Target, the ribosomal silencing factor RsfS from Actinomycetota: MPLTPLEIARVAARAADDKKADDLVCLDLTSLTDVCDYFVICTGANARQVDAIVDEVRERVSKNCGVSPLSCEGREALSWVLVDYGSVVVHVFRPESRDFYRLETLWGDAPRLDLV

Starting design, a helical minibinder of 94 residues: VTEEELRRMFREEMEIVKGAEEPLEFYYLVWRGVRKVMEEFHEKEEEERGEGMTEEEVEEAIARLHRLVREFLAEADPLERENEREYRRRKRRQ

Predicted complex (target, then binder):
């Protein structure tokens, strides 16, 4: 029953994928910063889907990994929701916000992971 | 949004991060700070876009934002290690 950051990221990514999230990207940040290990970034087509993705991620990570978020930011607007697990940070965007912030290019050299 | 304005906003958030008493609070404050600055940047850029910014100007603004985010996170890395040492000291009293 290991609870590694990578396993948390995989569970989160699978939860998002099962909710039909678009443009799912998983980034390996372990060689680039000590603040966190992985980003899981995805897009929901509308506020309702963003909320549903966030709910599924939280439920599956809790059930499968026994971990609750340190914080969850942005749920009042559902334009960019950040679910912070410390070592893994999950970002769920509306399309306009995804395109504006371009978060997946923040570290353009970050290796991408196939977690789903 | 000017580079000086962005640096001021990130400096203010770094002062908040430096006040963290627990490792978990540190992680929360770092990402909260990044998100807060990026949202304020977004609001200001939408006001300026009403004045007809070119795609090149938008690209430069985003690149500037990303560079400063990376600088902020790089400054946080040494603080993360210092915060962890304090956490271990407190844990010993338990």
């Amino acid at each position: 029953m290991p609870l590694t950051p990578l396993e948390i990221a995989r569970v989160a990514a699978r939860a998002a994928d099962d909710k039909k999230a678009d443009d799912l990207v998983c980034l390996d940040l372990t060689s680039l910063t000590d603040v966190c290990d992985y980003f899981v970034i995805c897009t929901g087509a509308n506020a309702r889907q963003v909320d549903a993705i966030v709910d599924e991620v939280r439920e599956r990570v809790s059930k499968n990994c026994g971990v609750s978020p340190l914080s969850c930011e942005g749920r009042e607007a559902l334009s960019w929701v950040l679910v912070d697990y410390g070592s893994v940070v999950v970002h769920v965007f509306r399309p306009e916000s995804r395109d504006f912030y371009r978060l997946e290019t923040l570290w353009g050299d970050a290796p991408r992971l196939d977690l789903v | 949004v000017t580079e000086e304005e962005l640096r001021r906003m990130f400096r203010e958030e770094m002062e908040i991060v430096k006040g963290a008493e627990e490792p978990l609070e540190f992680y929360y404050l770092v990402w909260r700070g990044v998100r807060k600055v990026m949202e304020e940047f977004h609001e200001k850029e939408e006001e300026e876009r009403g004045e007809g910014m070119t795609e090149e100007e938008v690209e430069e603004a985003i690149a500037r934002l990303h560079r400063l985010v990376r600088e902020f996170l790089a400054e946080a890395d040494p603080l993360e290690r210092e915060n962890e040492r304090e956490y271990r000291r407190r844990k010993r009293r338990q």

The site on RsfS is largely hydrophobic, with Leu70, Trp80 and Leu82 on strands and Phe100, Tyr101, Leu106 and Trp107 on helices. Loops add Thr33, Asp34, Val35, Arg102 and Asp109. The binder meets this surface with helices 2 and 3.

Each variant makes one or two swaps in the parent, the best binder design so far. All structures and binding outcomes here are computational estimates, and none has been measured.

## Positions 38 and 42

What happens when helix 2 takes Met38 to Ile and His42 to Val?

Result: Predicted affinity falls sharply. In the parent, Met38 touches target Trp80 and Tyr101, while His42 touches target Phe100 and hydrogen-bonds to Tyr101. The variant cannot be placed reliably on the target, so its contacts offer no explanation.

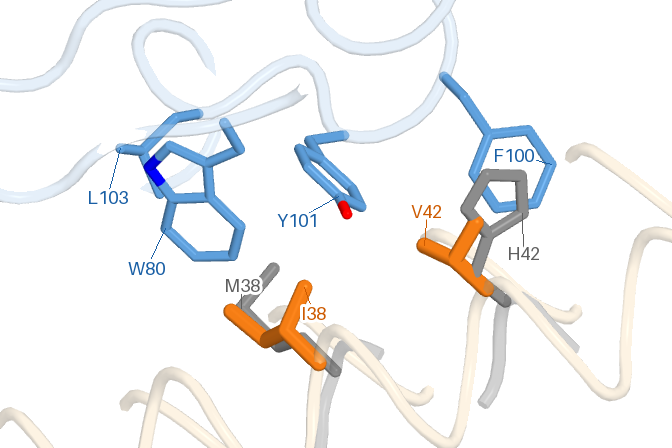
Met38 to Ile and His42 to Val, with old side chains gray, new ones orange, and target Trp80, Phe100, Tyr101 and Leu103 blue. Each close-up shows one of several predicted models, with close polar atoms joined by dashes; the text counts only contacts that most of the models share.

## Position 70

Does Arg70 to Phe suit helix 3?

Result: The swap is computed to be strongly unfavorable. Arg70 lies against target Leu106 and Trp107 and hydrogen-bonds to the Leu106 backbone. Phenylalanine cannot make that bond, a possible cause, though no trustworthy complex emerges.

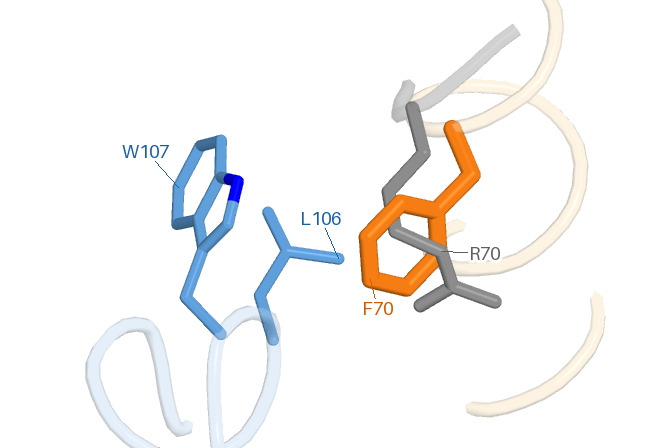
Arg70 to Phe beside target Leu106 and Trp107.

## Position 66

What about an acid on helix 3, His66 to Glu?

Result: Binding is predicted to weaken greatly. His66 hydrogen-bonds to the target's Tyr101 backbone and touches its Arg102 and Leu106. Glutamate may fit this partly hydrophobic spot poorly, but the variant's placement is uncertain.

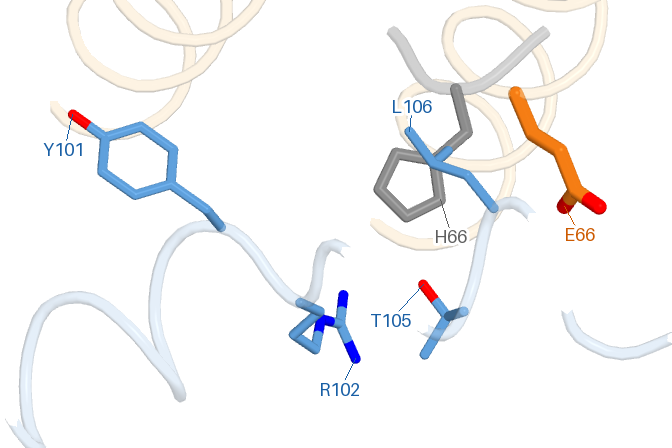
His66 to Glu with target Tyr101, Arg102, Thr105 and Leu106.

## Positions 42 and 59

How does His42 to Phe fare with Glu59 to Lys on helix 3?

Result: Predicted affinity falls. Phe42 still touches target Phe100 and Tyr101 but lacks the hydrogen bond, and Lys59 loses the salt bridge to target Arg102. Binder Tyr28 gains a hydrogen bond to target Glu73. The charge reversal is a plausible cause, but it is not isolated.

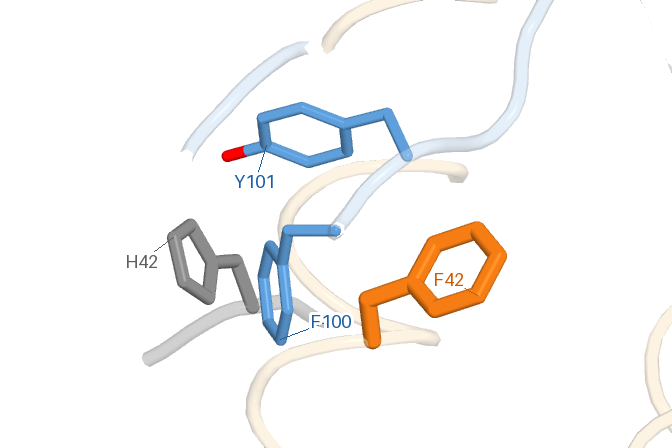
His42 to Phe beside target Phe100 and Tyr101.

## Position 73

What does a shorter side chain on helix 3, Leu73 to Val, do?

Result: Predicted affinity rises sharply, and this variant becomes the parent. Leucine touches target Trp107, whereas valine also meets target Thr33. Binder Tyr28 gains contact with target Leu70 and Asp84, and binder Trp31 with target Trp107. The smaller residue may let both helices settle closer.

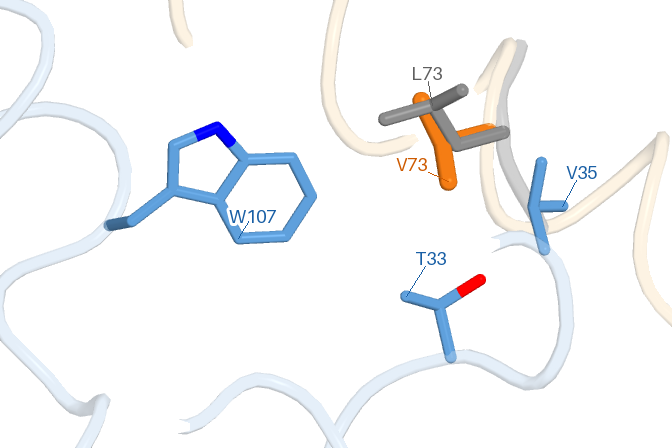
Leu73 to Val among target Thr33, Val35 and Trp107.

## Position 70 again

With Val73 in place, how does Arg70 to Phe fare?

Result: It is predicted to weaken binding. Phenylalanine keeps contact with target Trp107 but gives up target Leu106, backbone bond included, and the salt bridge this parent makes to target Asp109. Binder Met38 also loses target Leu106. A ring apparently cannot replace arginine's polar contacts.

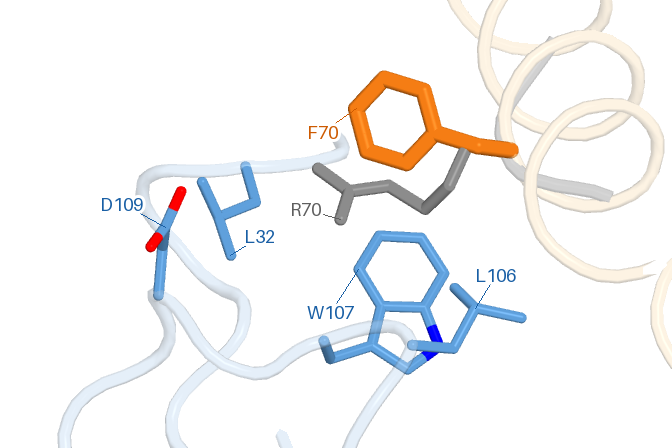
Arg70 to Phe with target Leu32, Leu106, Trp107 and Asp109.

## Positions 27 and 80

What follows from Tyr27 to Lys on helix 2 and Glu80 to Leu on helix 3?

Result: The pair is computed to be favorable, and both swaps join the parent. Lys27 keeps the contact with target Val35. Leu80 removes a negative charge beside target Asp34 and rests on Asp34 and Val35. Binder Leu24 gains target Leu70, while binder Trp31 loses target Leu82. Less charge repulsion may explain the gain, though neither swap is tested alone.

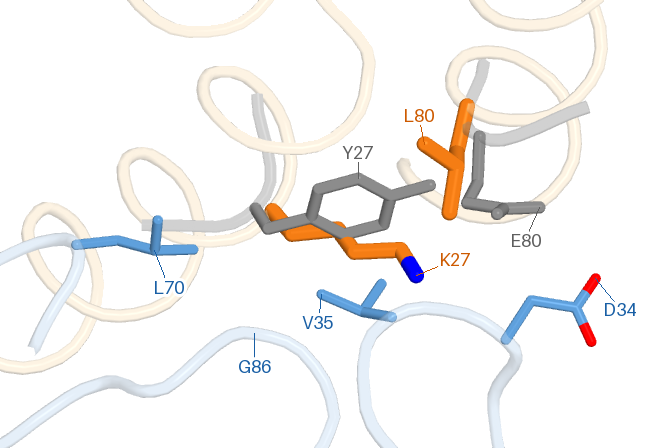
Tyr27 to Lys and Glu80 to Leu with target Asp34, Val35, Leu70 and Gly86.

## Positions 38 and 62

How does the site take Met38 to Leu with Ile62 to Phe on helix 3?

Result: Predicted affinity falls. Met38 reaches target Trp80, Tyr101, Leu103 and Leu106, but leucine reaches only the first two. That loss may outweigh Phe62's fuller contact with target Phe100 and Arg102, although either swap could be responsible.

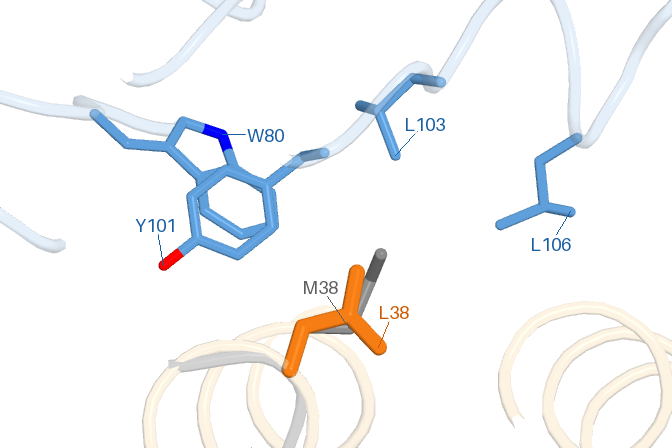
Met38 to Leu with target Trp80, Tyr101, Leu103 and Leu106.

## Positions 28 and 39

What if helix 2 carries Tyr28 to Arg and Glu39 to Leu?

Result: Predicted affinity holds about level, so the parent stays. Arg28 retains target Leu70 and Ser71 but not Asp84. Either residue at 39 only grazes target Trp80 and Tyr101.

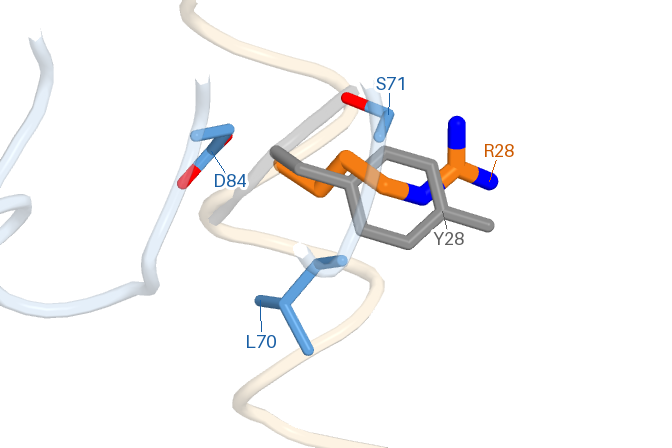
Tyr28 to Arg beside target Leu70, Ser71 and Asp84.

## Position 35

What does Arg35 to Lys do on helix 2?

Result: The swap is computed to be about neutral and is not kept. Lysine, also long and positive, preserves the contacts with target Glu73, Trp80 and Leu82 and the hydrogen bond to the Trp80 backbone.

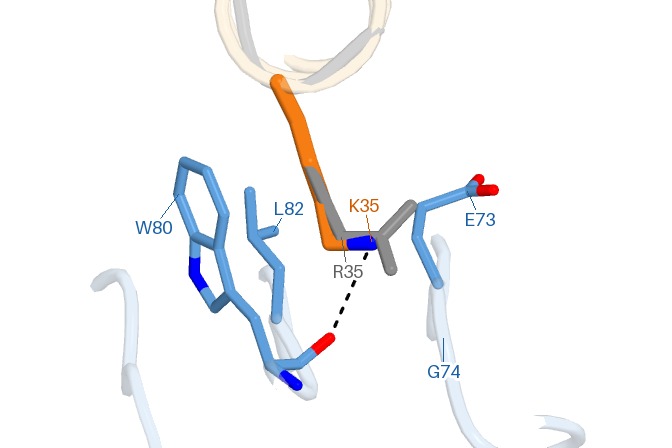
Arg35 to Lys with target Glu73, Gly74, Trp80 and Leu82.

## Position 39

And Glu39 to Leu alone?

Result: Predicted binding hardly moves, and the parent stands. Leucine lies more fully against target Trp80 and Tyr101 than glutamate does, without evident benefit.

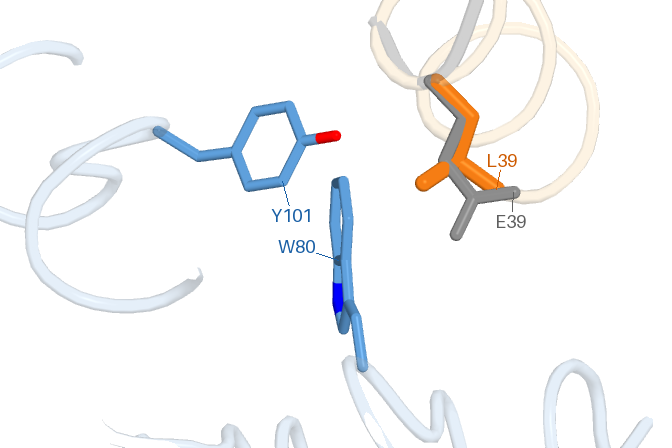
Glu39 to Leu beside target Trp80 and Tyr101.

## Position 28

How does Tyr28 to Arg do by itself?

Result: Computed affinity is much the same, so tyrosine stays. Contact with target Leu70 and Ser71 persists, and the lost contact with target Asp84 seems dispensable.

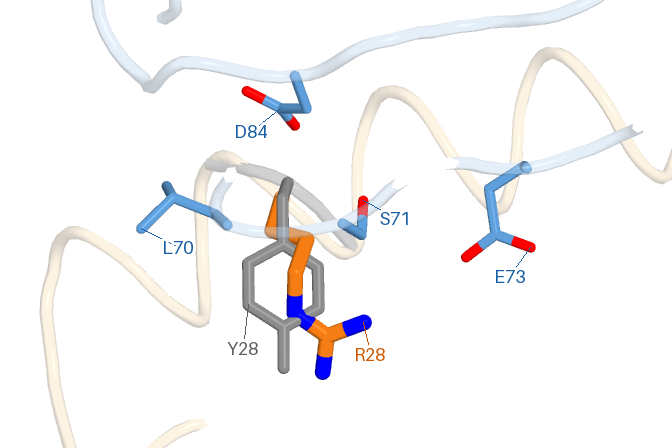
Tyr28 to Arg with target Leu70, Ser71, Glu73 and Asp84.

## Position 92

What comes of Arg92 to Ala on helix 3?

Result: Predicted affinity is essentially unchanged, as is the parent. Neither side chain makes lasting contact with the target.

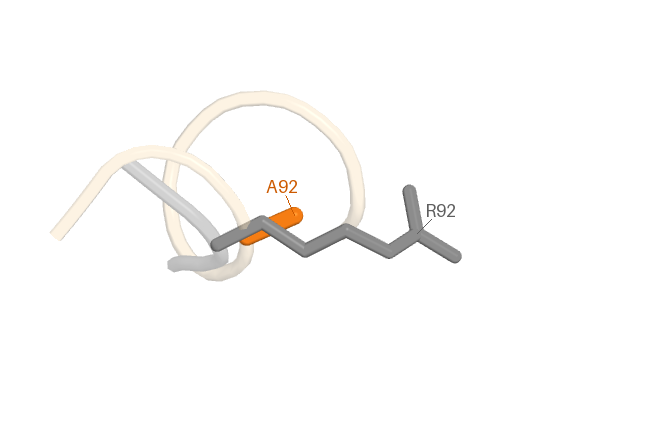
Arg92 to Ala, with no target residue near enough to draw.

## Positions 28 and 38

How do Tyr28 to His and Met38 to Ile fare together?

Result: They are predicted to weaken binding. His28 trades tyrosine's packing for a hydrogen bond to target Asp84, and Ile38 misses target Leu103 and Leu106. Lost packing at either position may be responsible, despite a new hydrogen bond from binder Glu39 to target Tyr101.

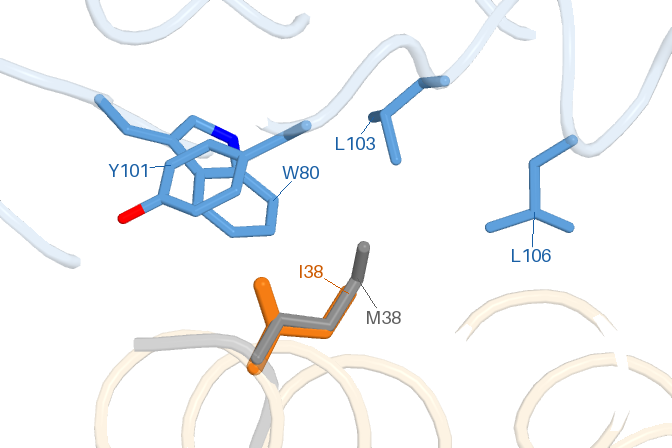
Met38 to Ile with target Trp80, Tyr101, Leu103 and Leu106.

## Positions 24 and 92

What about Leu24 to Gln on helix 2, paired with Arg92 to Ala?

Result: The pair is computed to be roughly neutral and is set aside. Glutamine touches target Leu70 as leucine does, and Ala92 stays off the interface.

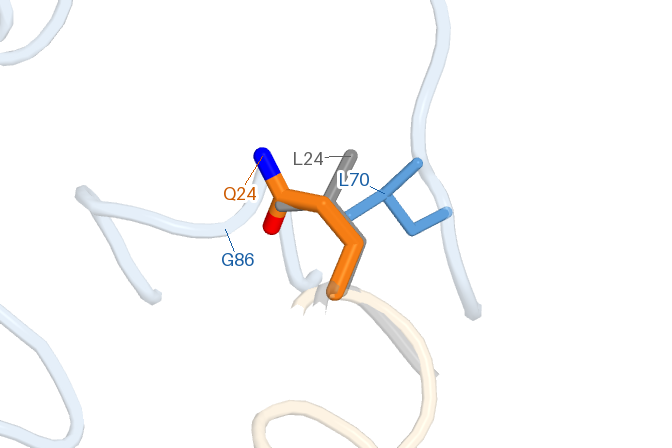
Leu24 to Gln near target Leu70 and Gly86.

## Position 42

What happens on trimming His42 to Ala?

Result: Predicted affinity stays near the parent's, and histidine is retained. Alanine still touches target Phe100 and Tyr101, suggesting that the lost hydrogen bond contributes little.

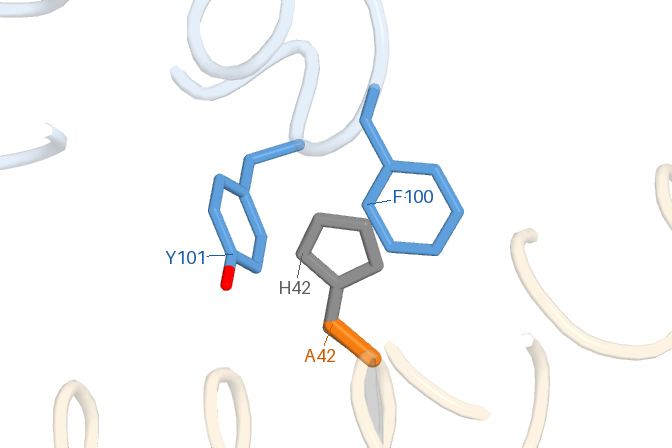
His42 to Ala beside target Phe100 and Tyr101.

## Positions 66 and 69

How do larger residues on helix 3, His66 to Trp and Val69 to Met, fare?

Result: Predicted affinity falls steeply. Trp66 keeps histidine's contacts and adds target Thr105, while Met69 keeps target Leu106 and adds Trp107. These contacts do not explain the fall, though crowding is conceivable.

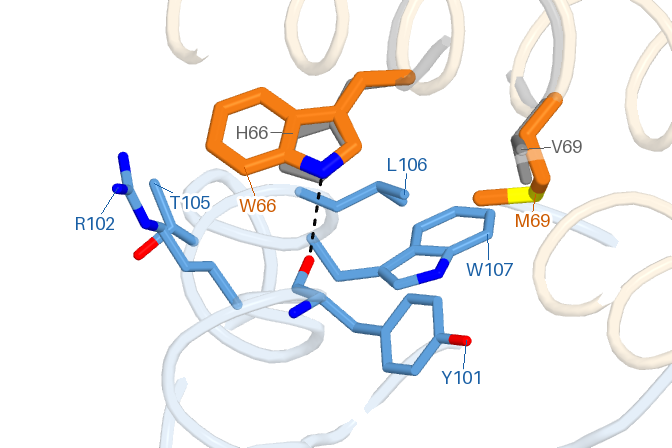
His66 to Trp and Val69 to Met with target Tyr101, Arg102, Thr105, Leu106 and Trp107.

## Position 42 again

What if His42 to Gly removes the side chain altogether?

Result: Little change in binding is predicted, and the parent remains. Glycine only brushes target Phe100 and Tyr101. Perhaps in compensation, the binder's Met38 backbone hydrogen-bonds to target Tyr101, and binder Glu39 meets target Trp80.

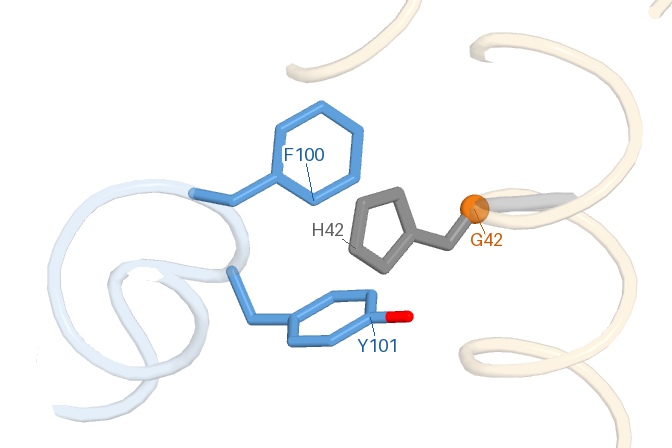
His42 to Gly beside target Phe100 and Tyr101.

## Positions 27 and 59

Where do Lys27 to Met and Glu59 to Asp lead?

Result: Predicted affinity is about the same, and neither swap is kept. Met27 keeps target Val35 and adds Gly86, while the shorter Asp59 preserves the salt bridge to target Arg102.

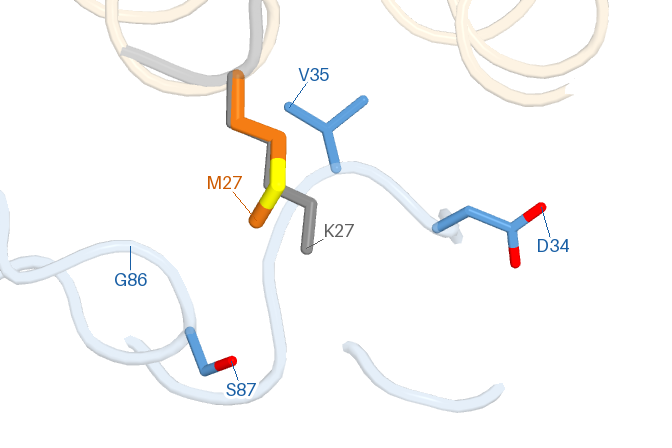
Lys27 to Met with target Asp34, Val35, Gly86 and Ser87.

## What the predictions favor

The best design carries Tyr27 to Lys, Leu73 to Val and Glu80 to Leu. Its interface is confidently modelled, and its predicted affinity is far above that of the start.

Its sequence: VTEEELRRMFREEMEIVKGAEEPLEFKYLVWRGVRKVMEEFHEKEEEERGEGMTEEEVEEAIARLHRLVREFVAEADPLLRENEREYRRRKRRQ

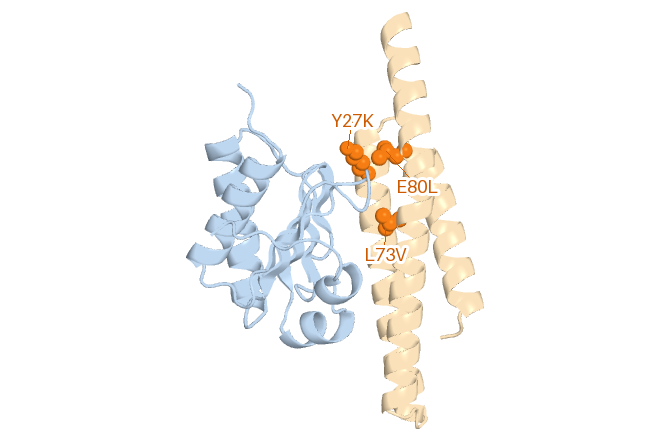
The whole final complex, with the target pale blue, the binder pale orange and side chains that differ from the start as orange spheres.

On binder helix 2, the predictions favor hydrophobic reach. Trp31, never swapped, spans the target from Val35 to Trp107, and Met38 extends to target Leu103 and Leu106. Every variant with a branched residue at 38 fares worse, though each carries a second swap. Binder positions 24, 28, 35, 39 and 42 each tolerate some substitution.

On helix 3, the clearest preferences are for compact valine over leucine at 73 and for arginine over phenylalanine at 70, where it bonds to the target's Leu106 backbone and Asp109. Histidine is the best residue tried at 66. Paired swaps also suggest an acid at 59, facing target Arg102, and an uncharged, hydrophobic residue at 80, beside target Asp34. The predictions argue against glutamate at 66, against enlarging 66 and 69 together and, less certainly, against a positive charge at 59.